# Side-chain swaps in a minibinder for a HotDog ACOT-type protein

Our target is a bacterial HotDog ACOT-type domain-containing protein.

Target sequence: MPEPLSPKPPRLSEVHTTELVLPNDTNPLGNMLGGRVLYLIDIAGSMAAIRHAERVCVTASIERVDFLRPVRVGQALILHARPTWAGRTSVAVDVDVFSEDLATGSRSHTCSASLTFVALGPDGRPAPVPPVVPETDDERRRYEAAERRAQERRAAKGEA

Starting minibinder: SALLEARKARFEEIIEELKNSLPPHIKLDGTFEYDPKKGSVSLEFWAEDPDGEDPPSSIVFDENGNLVVQLADGTVFEEEGANILFDMDGLD

Every structure and outcome here is a prediction from modeled complexes, with nothing measured.

## Variant 1

We begin with three binder swaps: p.Phe61Tyr, p.Asp62Phe and p.Asn83Trp. In the third strand, Phe61 rests against target Leu38 and Ile62, and Asp62 grazes target Tyr39. Loop residue Asn83 meets target Leu33 and hydrogen-bonds to the target's Gly35 backbone.

The combination is predicted to be strongly deleterious, so the start remains our working design. No reliable pose emerges. Crowding is plausible, but we cannot single out one swap.

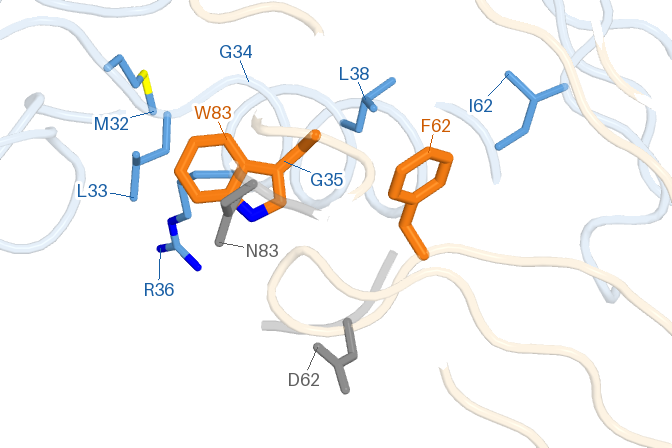
Here p.Asn83Trp and p.Asp62Phe are overlaid on the earlier pose, with old side chains gray, new ones orange, and target residues including Leu33, Gly35 and Leu38 blue. The close-ups each come from a single predicted structure, whose polar contacts are dashed; the text counts only contacts that most of the models share.

## Variant 2

Next come two loop swaps, p.Asp51Gly and p.Glu63Trp. Binder Asp51 hydrogen-bonds to target Arg88, Thr89 and Ser90 and forms a salt bridge with target Arg154. Binder Glu63 leans on target Tyr39.

This pair is expected to reduce affinity. The tryptophan reaches target Asp25, Arg36, Tyr39 and Leu40, but the glycine holds no lasting contact. Losing the aspartate's network may outweigh the added packing.

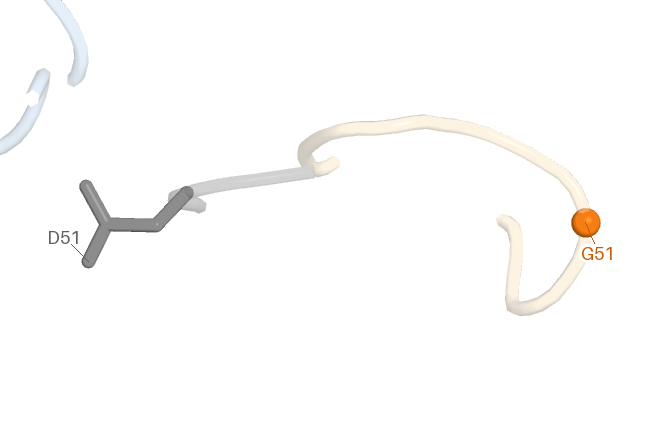
The p.Asp51Gly site, with the old binder overlaid on the new pose and no target residue near enough to draw.

## Variant 3

Now consider p.Pro55Leu alone. This binder loop proline lies against target Arg125.

The variant is predicted to bind more weakly. Leucine only brushes that arginine, and binder Trp46, Pro50 and Asp51 lose contacts too. Proline restricts the backbone, so it probably helps shape the whole loop.

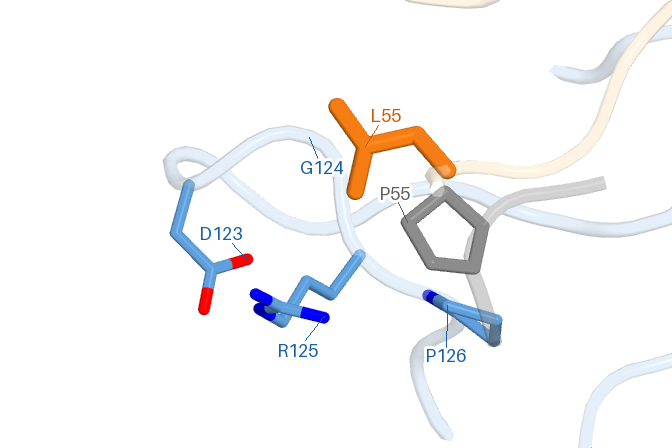
The p.Pro55Leu swap beside target Asp123, Gly124, Arg125 and Pro126.

## Variant 4

Here we combine p.Phe45Tyr, p.Asp51Leu and p.Asp62Arg. Phe45, in the binder's second strand, meets target Ile62 through packing and backbone pairing. Binder Asp51 grips the target's Arg88 loop, while binder Asp62 skims target Tyr39.

The result is computed to be highly unfavorable. Without a trustworthy pose, we cannot read new contacts or divide the blame.

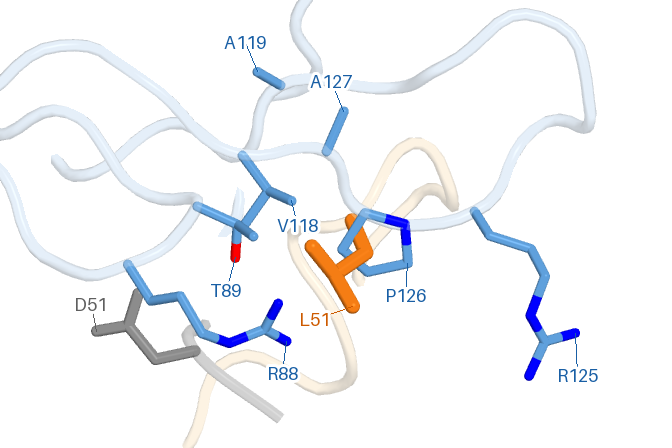
The p.Asp51Leu swap overlaid on the earlier pose, near target Arg88, Thr89, Val118 and Arg125.

## Variant 5

What about p.Asp51Leu by itself? Recall that this aspartate bonds to the target backbone from Arg88 to Ser90 and pairs with target Arg154.

The swap is expected to hurt, though less than the triple. Again the pose is uncertain. A leucine side chain offers neither charge nor hydrogen bonds, which likely makes it a poor match for this polar site.

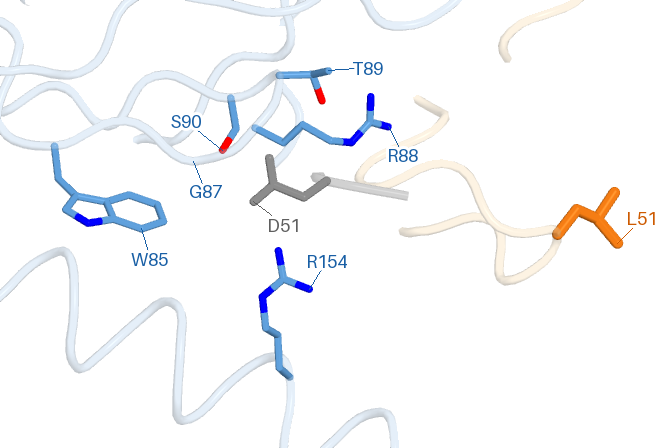
The p.Asp51Leu swap placed on the earlier pose, among target Arg88, Thr89, Ser90 and Arg154.

## Variant 6

Take three loop swaps: p.Gly52Trp, p.Pro56Leu and p.Phe86Ser. The binder's Gly52 backbone bonds to target Arg88. Its Pro56 nestles among target Val58, Val118, Leu120 and Pro126, and its Phe86 contacts target Gly34, Leu38 and Phe67.

Binding is predicted to be far weaker, and no dependable pose is found. Disturbing two hydrophobic patches while replacing a flexible glycine may be too much at once.

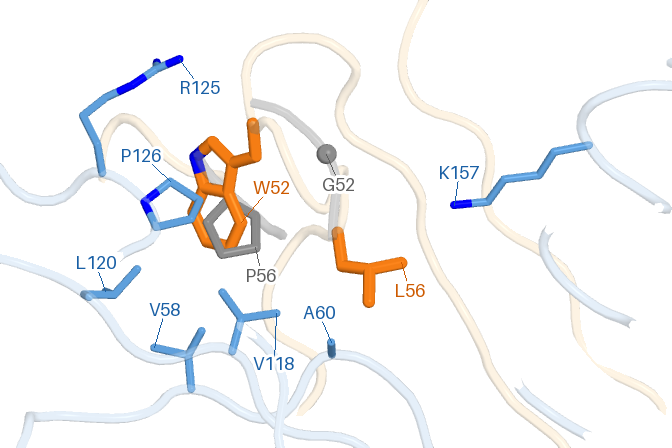
The p.Pro56Leu and p.Gly52Trp swaps with target Val58, Val118, Leu120 and Pro126.

## Variant 7

We turn to p.Ala47Glu, p.Asp87Gly and p.Met88Gln. The binder's second-strand Ala47 grazes target Ala60. In a binder loop, Asp87 hydrogen-bonds to target Asn27, and Met88 lies against target Phe67, Pro70 and Val71.

Together they are predicted to be deleterious. The glutamate pairs backbones with target Ala60, and the glutamine bonds to the target backbone at Arg69 and Val71. Those gains apparently fail to repay the lost contacts with target Asn27 and Phe67.

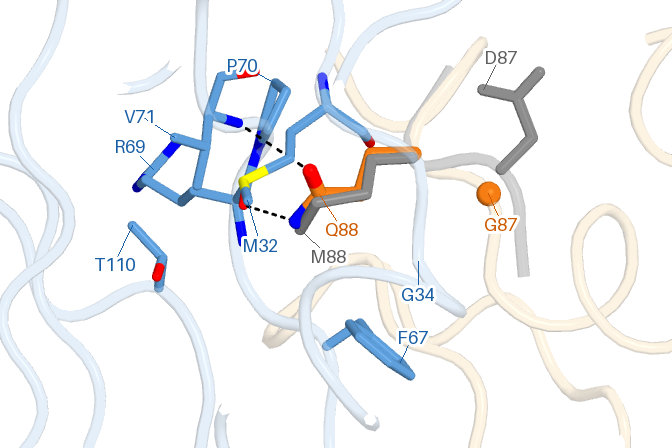
The p.Met88Gln and p.Asp87Gly swaps near target Gly34, Phe67, Arg69, Pro70 and Val71.

## Variant 8

This variant carries p.Lys27Thr, p.Glu53Asp and p.Met88Leu. The binder's first-strand Lys27 hardly reaches target Ala160. Its loop residue Glu53 engages target Arg88 and Arg125, and its Met88 covers target Phe67, Pro70 and Val71.

The set is predicted to be neutral, and the working design stays. The threonine makes no stable contact, the aspartate keeps the salt bridge to target Arg88, and the leucine still meets target Phe67 and Pro70. Conserving charge and hydrophobicity seems sufficient here.

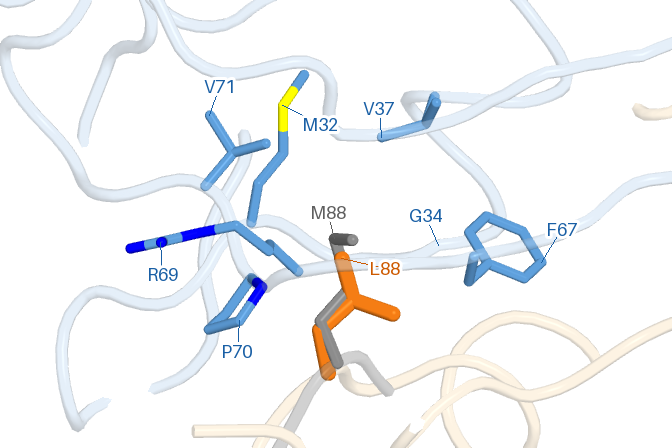
The p.Met88Leu swap with target Gly34, Phe67 and Pro70.

## Variant 9

Now we try p.Phe45Ala. The binder's phenylalanine sits against target Ile62 and shares a backbone hydrogen bond with it.

This swap is expected to enhance affinity, and it enters the working design. Alanine only lightly touches target Ala60, Ser61 and Ile62, so direct contacts do not explain the gain. Perhaps the strand settles more comfortably without the ring; binder Lys38 also leaves the like-charged target Arg64.

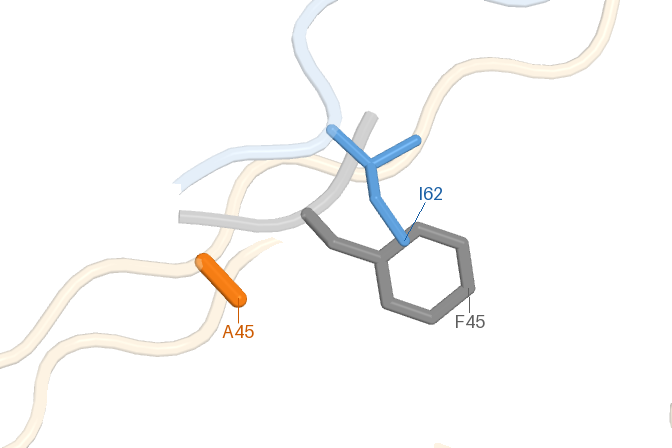
The p.Phe45Ala swap next to target Ile62.

## Variant 10

On that background come p.Val60Phe and p.Glu63Met. The binder's third-strand Val60 contacts target Asp42, and its Glu63 rests on target Tyr39.

The pair is computed to be favorable, and both swaps carry forward. The phenylalanine skims target Asp42, Thr59 and Ile62, while the methionine stays on the tyrosine. Binder Ser58 gains a hydrogen bond to the target's Thr59 backbone, suggesting a better-seated strand, though neither swap can take sole credit.

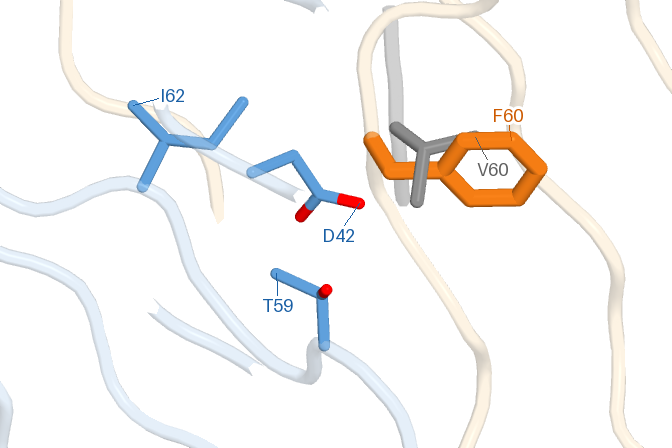
The p.Val60Phe swap beside target Asp42, Thr59 and Ile62.

## Variant 11

Consider p.Ser40His, p.Val41His and p.Asn83Tyr. In the working design, second-strand Ser40 and Val41 lightly touch target Asp66 and Phe67. Binder Asn83 contacts target Leu33 and bonds to the target's Gly35 backbone.

These swaps are expected to hurt. Binder His40 pairs backbones with target Phe67, but the other histidine adds little, and the tyrosine merely grazes target Gly35. The lost asparagine contacts may be the cost.

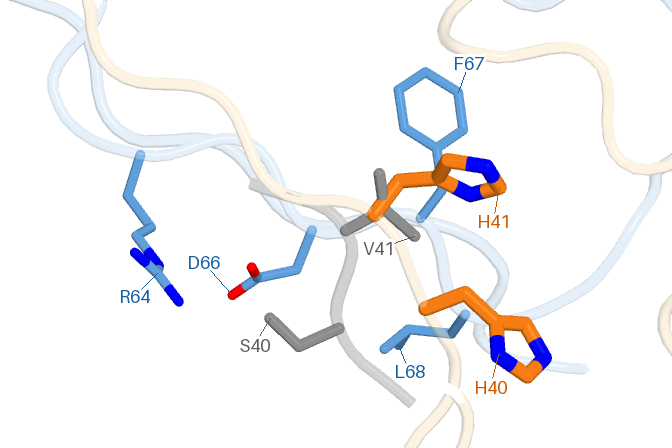
The p.Ser40His and p.Val41His swaps opposite target Arg64, Asp66, Phe67 and Leu68.

## Variant 12

With p.Asp51Trp we revisit the binder aspartate, which still hydrogen-bonds to target Arg88, Thr89 and Ser90.

Weaker binding is predicted. Tryptophan finds no steady partner, and neighboring binder Asp49 loses its salt bridge to target Arg154. Glycine, leucine and tryptophan differ widely in size, so the missing carboxylate is the likeliest common thread.

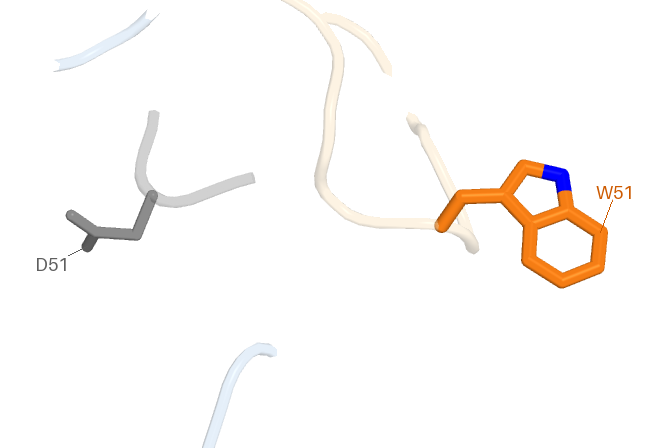
The p.Asp51Trp site, with the old binder superimposed on the new pose and no target residue within drawing range.

## Variant 13

Next are p.Gly39Ile, p.Gly52Asp and p.Met63Glu. The binder's second-strand Gly39 brushes target Phe67 and Leu68, its Gly52 backbone bonds to target Arg88, and its Met63 lies on target Tyr39.

This variant is predicted to bind more tightly and becomes the working design. The pose shifts: the isoleucine packs and pairs backbones with target Phe67, and binder Lys38 gains a salt bridge to target Asp66. The new aspartate grazes target Arg88, and the restored glutamate keeps the tyrosine contact. Realigned strand pairing may explain the gain, but no swap is isolated.

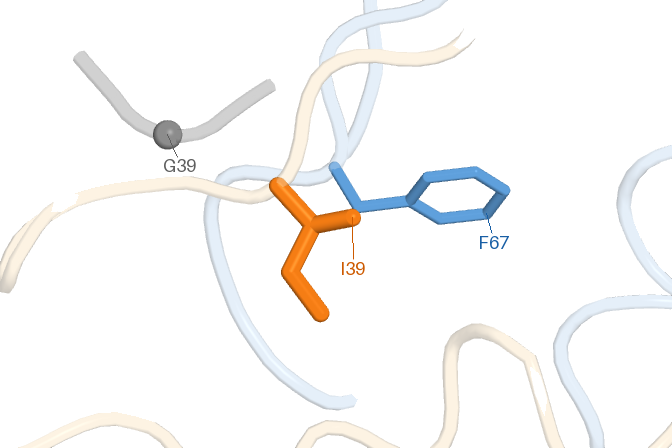
The p.Gly39Ile swap at target Phe67, with the old binder overlaid on the new pose.

## Variant 14

Now take p.Ile84Gly. This binder loop isoleucine has no persistent contact with the target.

The swap is predicted to be beneficial, so we keep it. Glycine just reaches target Leu33, and binder Pro56 regains packing against target Val58. Those contacts explain little; glycine's flexibility may let the neighboring loop residues fit better.

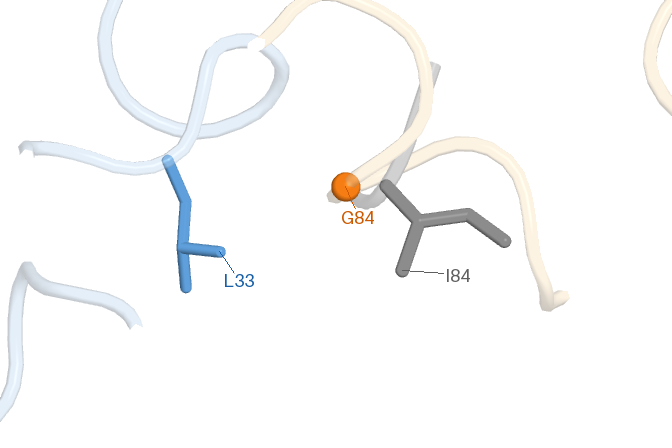
The p.Ile84Gly swap near target Leu33.

## Variant 15

The swap p.Glu63Arg reverses a charge. Binder Glu63 currently leans on target Tyr39, and its backbone bonds to target Arg36.

Affinity is expected to stay about the same, so we retain glutamate. Arginine preserves both contacts, despite sitting near the positive target Arg36. Charge seems to matter little at this position.

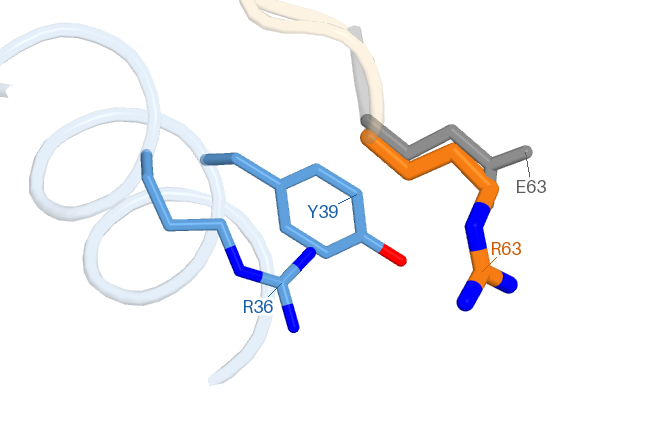
The p.Glu63Arg swap with target Arg36 and Tyr39.

## Variant 16

Here is p.Phe60Pro, in the binder's third strand. The phenylalanine makes only glancing contact with target Asp42, Thr59 and Ile62.

The change is computed to be strongly unfavorable. Proline scarcely meets target Asp42, and binder Pro56 loses its hold on target Val58, Val118 and Leu120. Lacking a backbone amide hydrogen, proline probably distorts the strand and displaces the preceding loop.

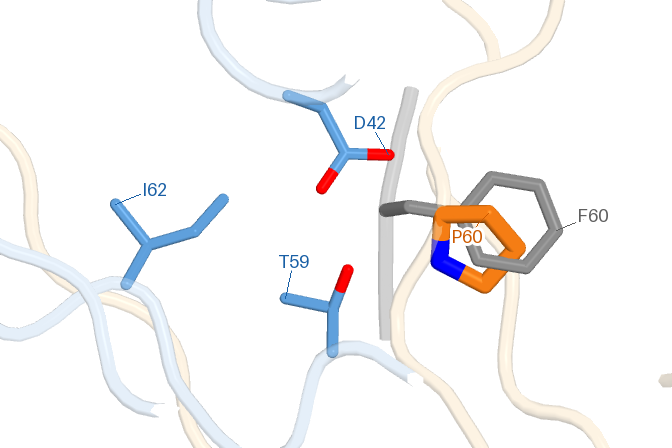
The p.Phe60Pro swap alongside target Asp42, Thr59 and Ile62.

## Variant 17

We pair p.Ile39Gly with p.Asn83Asp. Binder Ile39 packs and pairs with target Phe67. Binder Asn83 touches target Leu33 and hydrogen-bonds to the target backbone from Gly34 to Arg36.

The pair is expected to reduce affinity sharply. Glycine loses steady contact, and aspartate keeps only a backbone bond to target Gly35. Unlike asparagine, its charged side chain cannot donate hydrogen bonds. Either loss, or both, could be responsible.

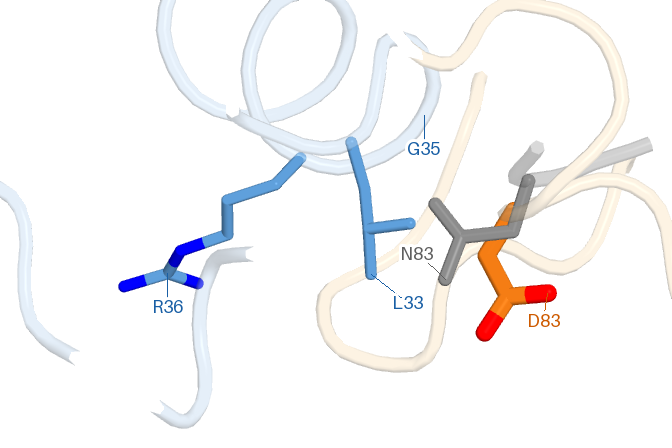
The p.Asn83Asp swap near target Leu33, Gly35 and Arg36.

## What this target wants

The best design is variant 14, predicted to bind far more tightly than the start. It carries p.Gly39Ile, p.Phe45Ala, p.Gly52Asp, p.Val60Phe and p.Ile84Gly.

Final sequence: SALLEARKARFEEIIEELKNSLPPHIKLDGTFEYDPKKISVSLEAWAEDPDDEDPPSSIFFDENGNLVVQLADGTVFEEEGANGLFDMDGLD

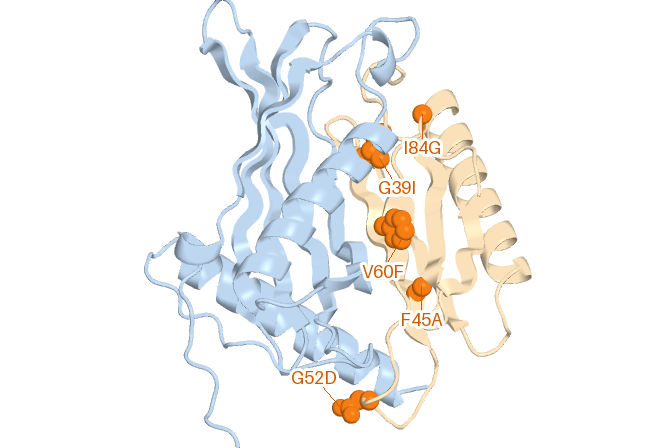
The whole final complex, with the target pale blue, the binder pale orange, and side chains that differ from the start as orange spheres.

The predictions favor a binder that pairs with the target's exposed strands. Binder Ile39, Val41 and Leu43 bond to the backbones of target Phe67, Val65 and Ile62, a register two residues away from the starting one, while binder Ile59 pairs with target Thr59. A hydrophobic side chain appears to suit binder position 39, and a small one is favored at 45.

Around those strands, the models favor nonpolar packing: binder Pro56 against target Val58, Val118 and Leu120, binder Phe61 and Phe86 around target Leu38, and methionine or leucine at binder position 88 against target Phe67 and Pro70.

The polar sites appear to want specific partners. Binder Asn83 bonds to the target backbone around Gly35, with glycine favored beside it at 84, and binder Asp87 and Asp89 engage target Asn27. An acidic binder loop faces target Arg88 and Arg125. Every replacement of binder Asp51 comes with weaker predicted binding in the earlier pose, although binder Asp52 and Asp54 supply this loop's salt bridges in the final model.

Binder position 63 looks tolerant of either charge. The predictions argue against proline at binder position 60, leucine in place of binder Pro55, and combinations that replace binder Asn83 or disturb the hydrophobic patches.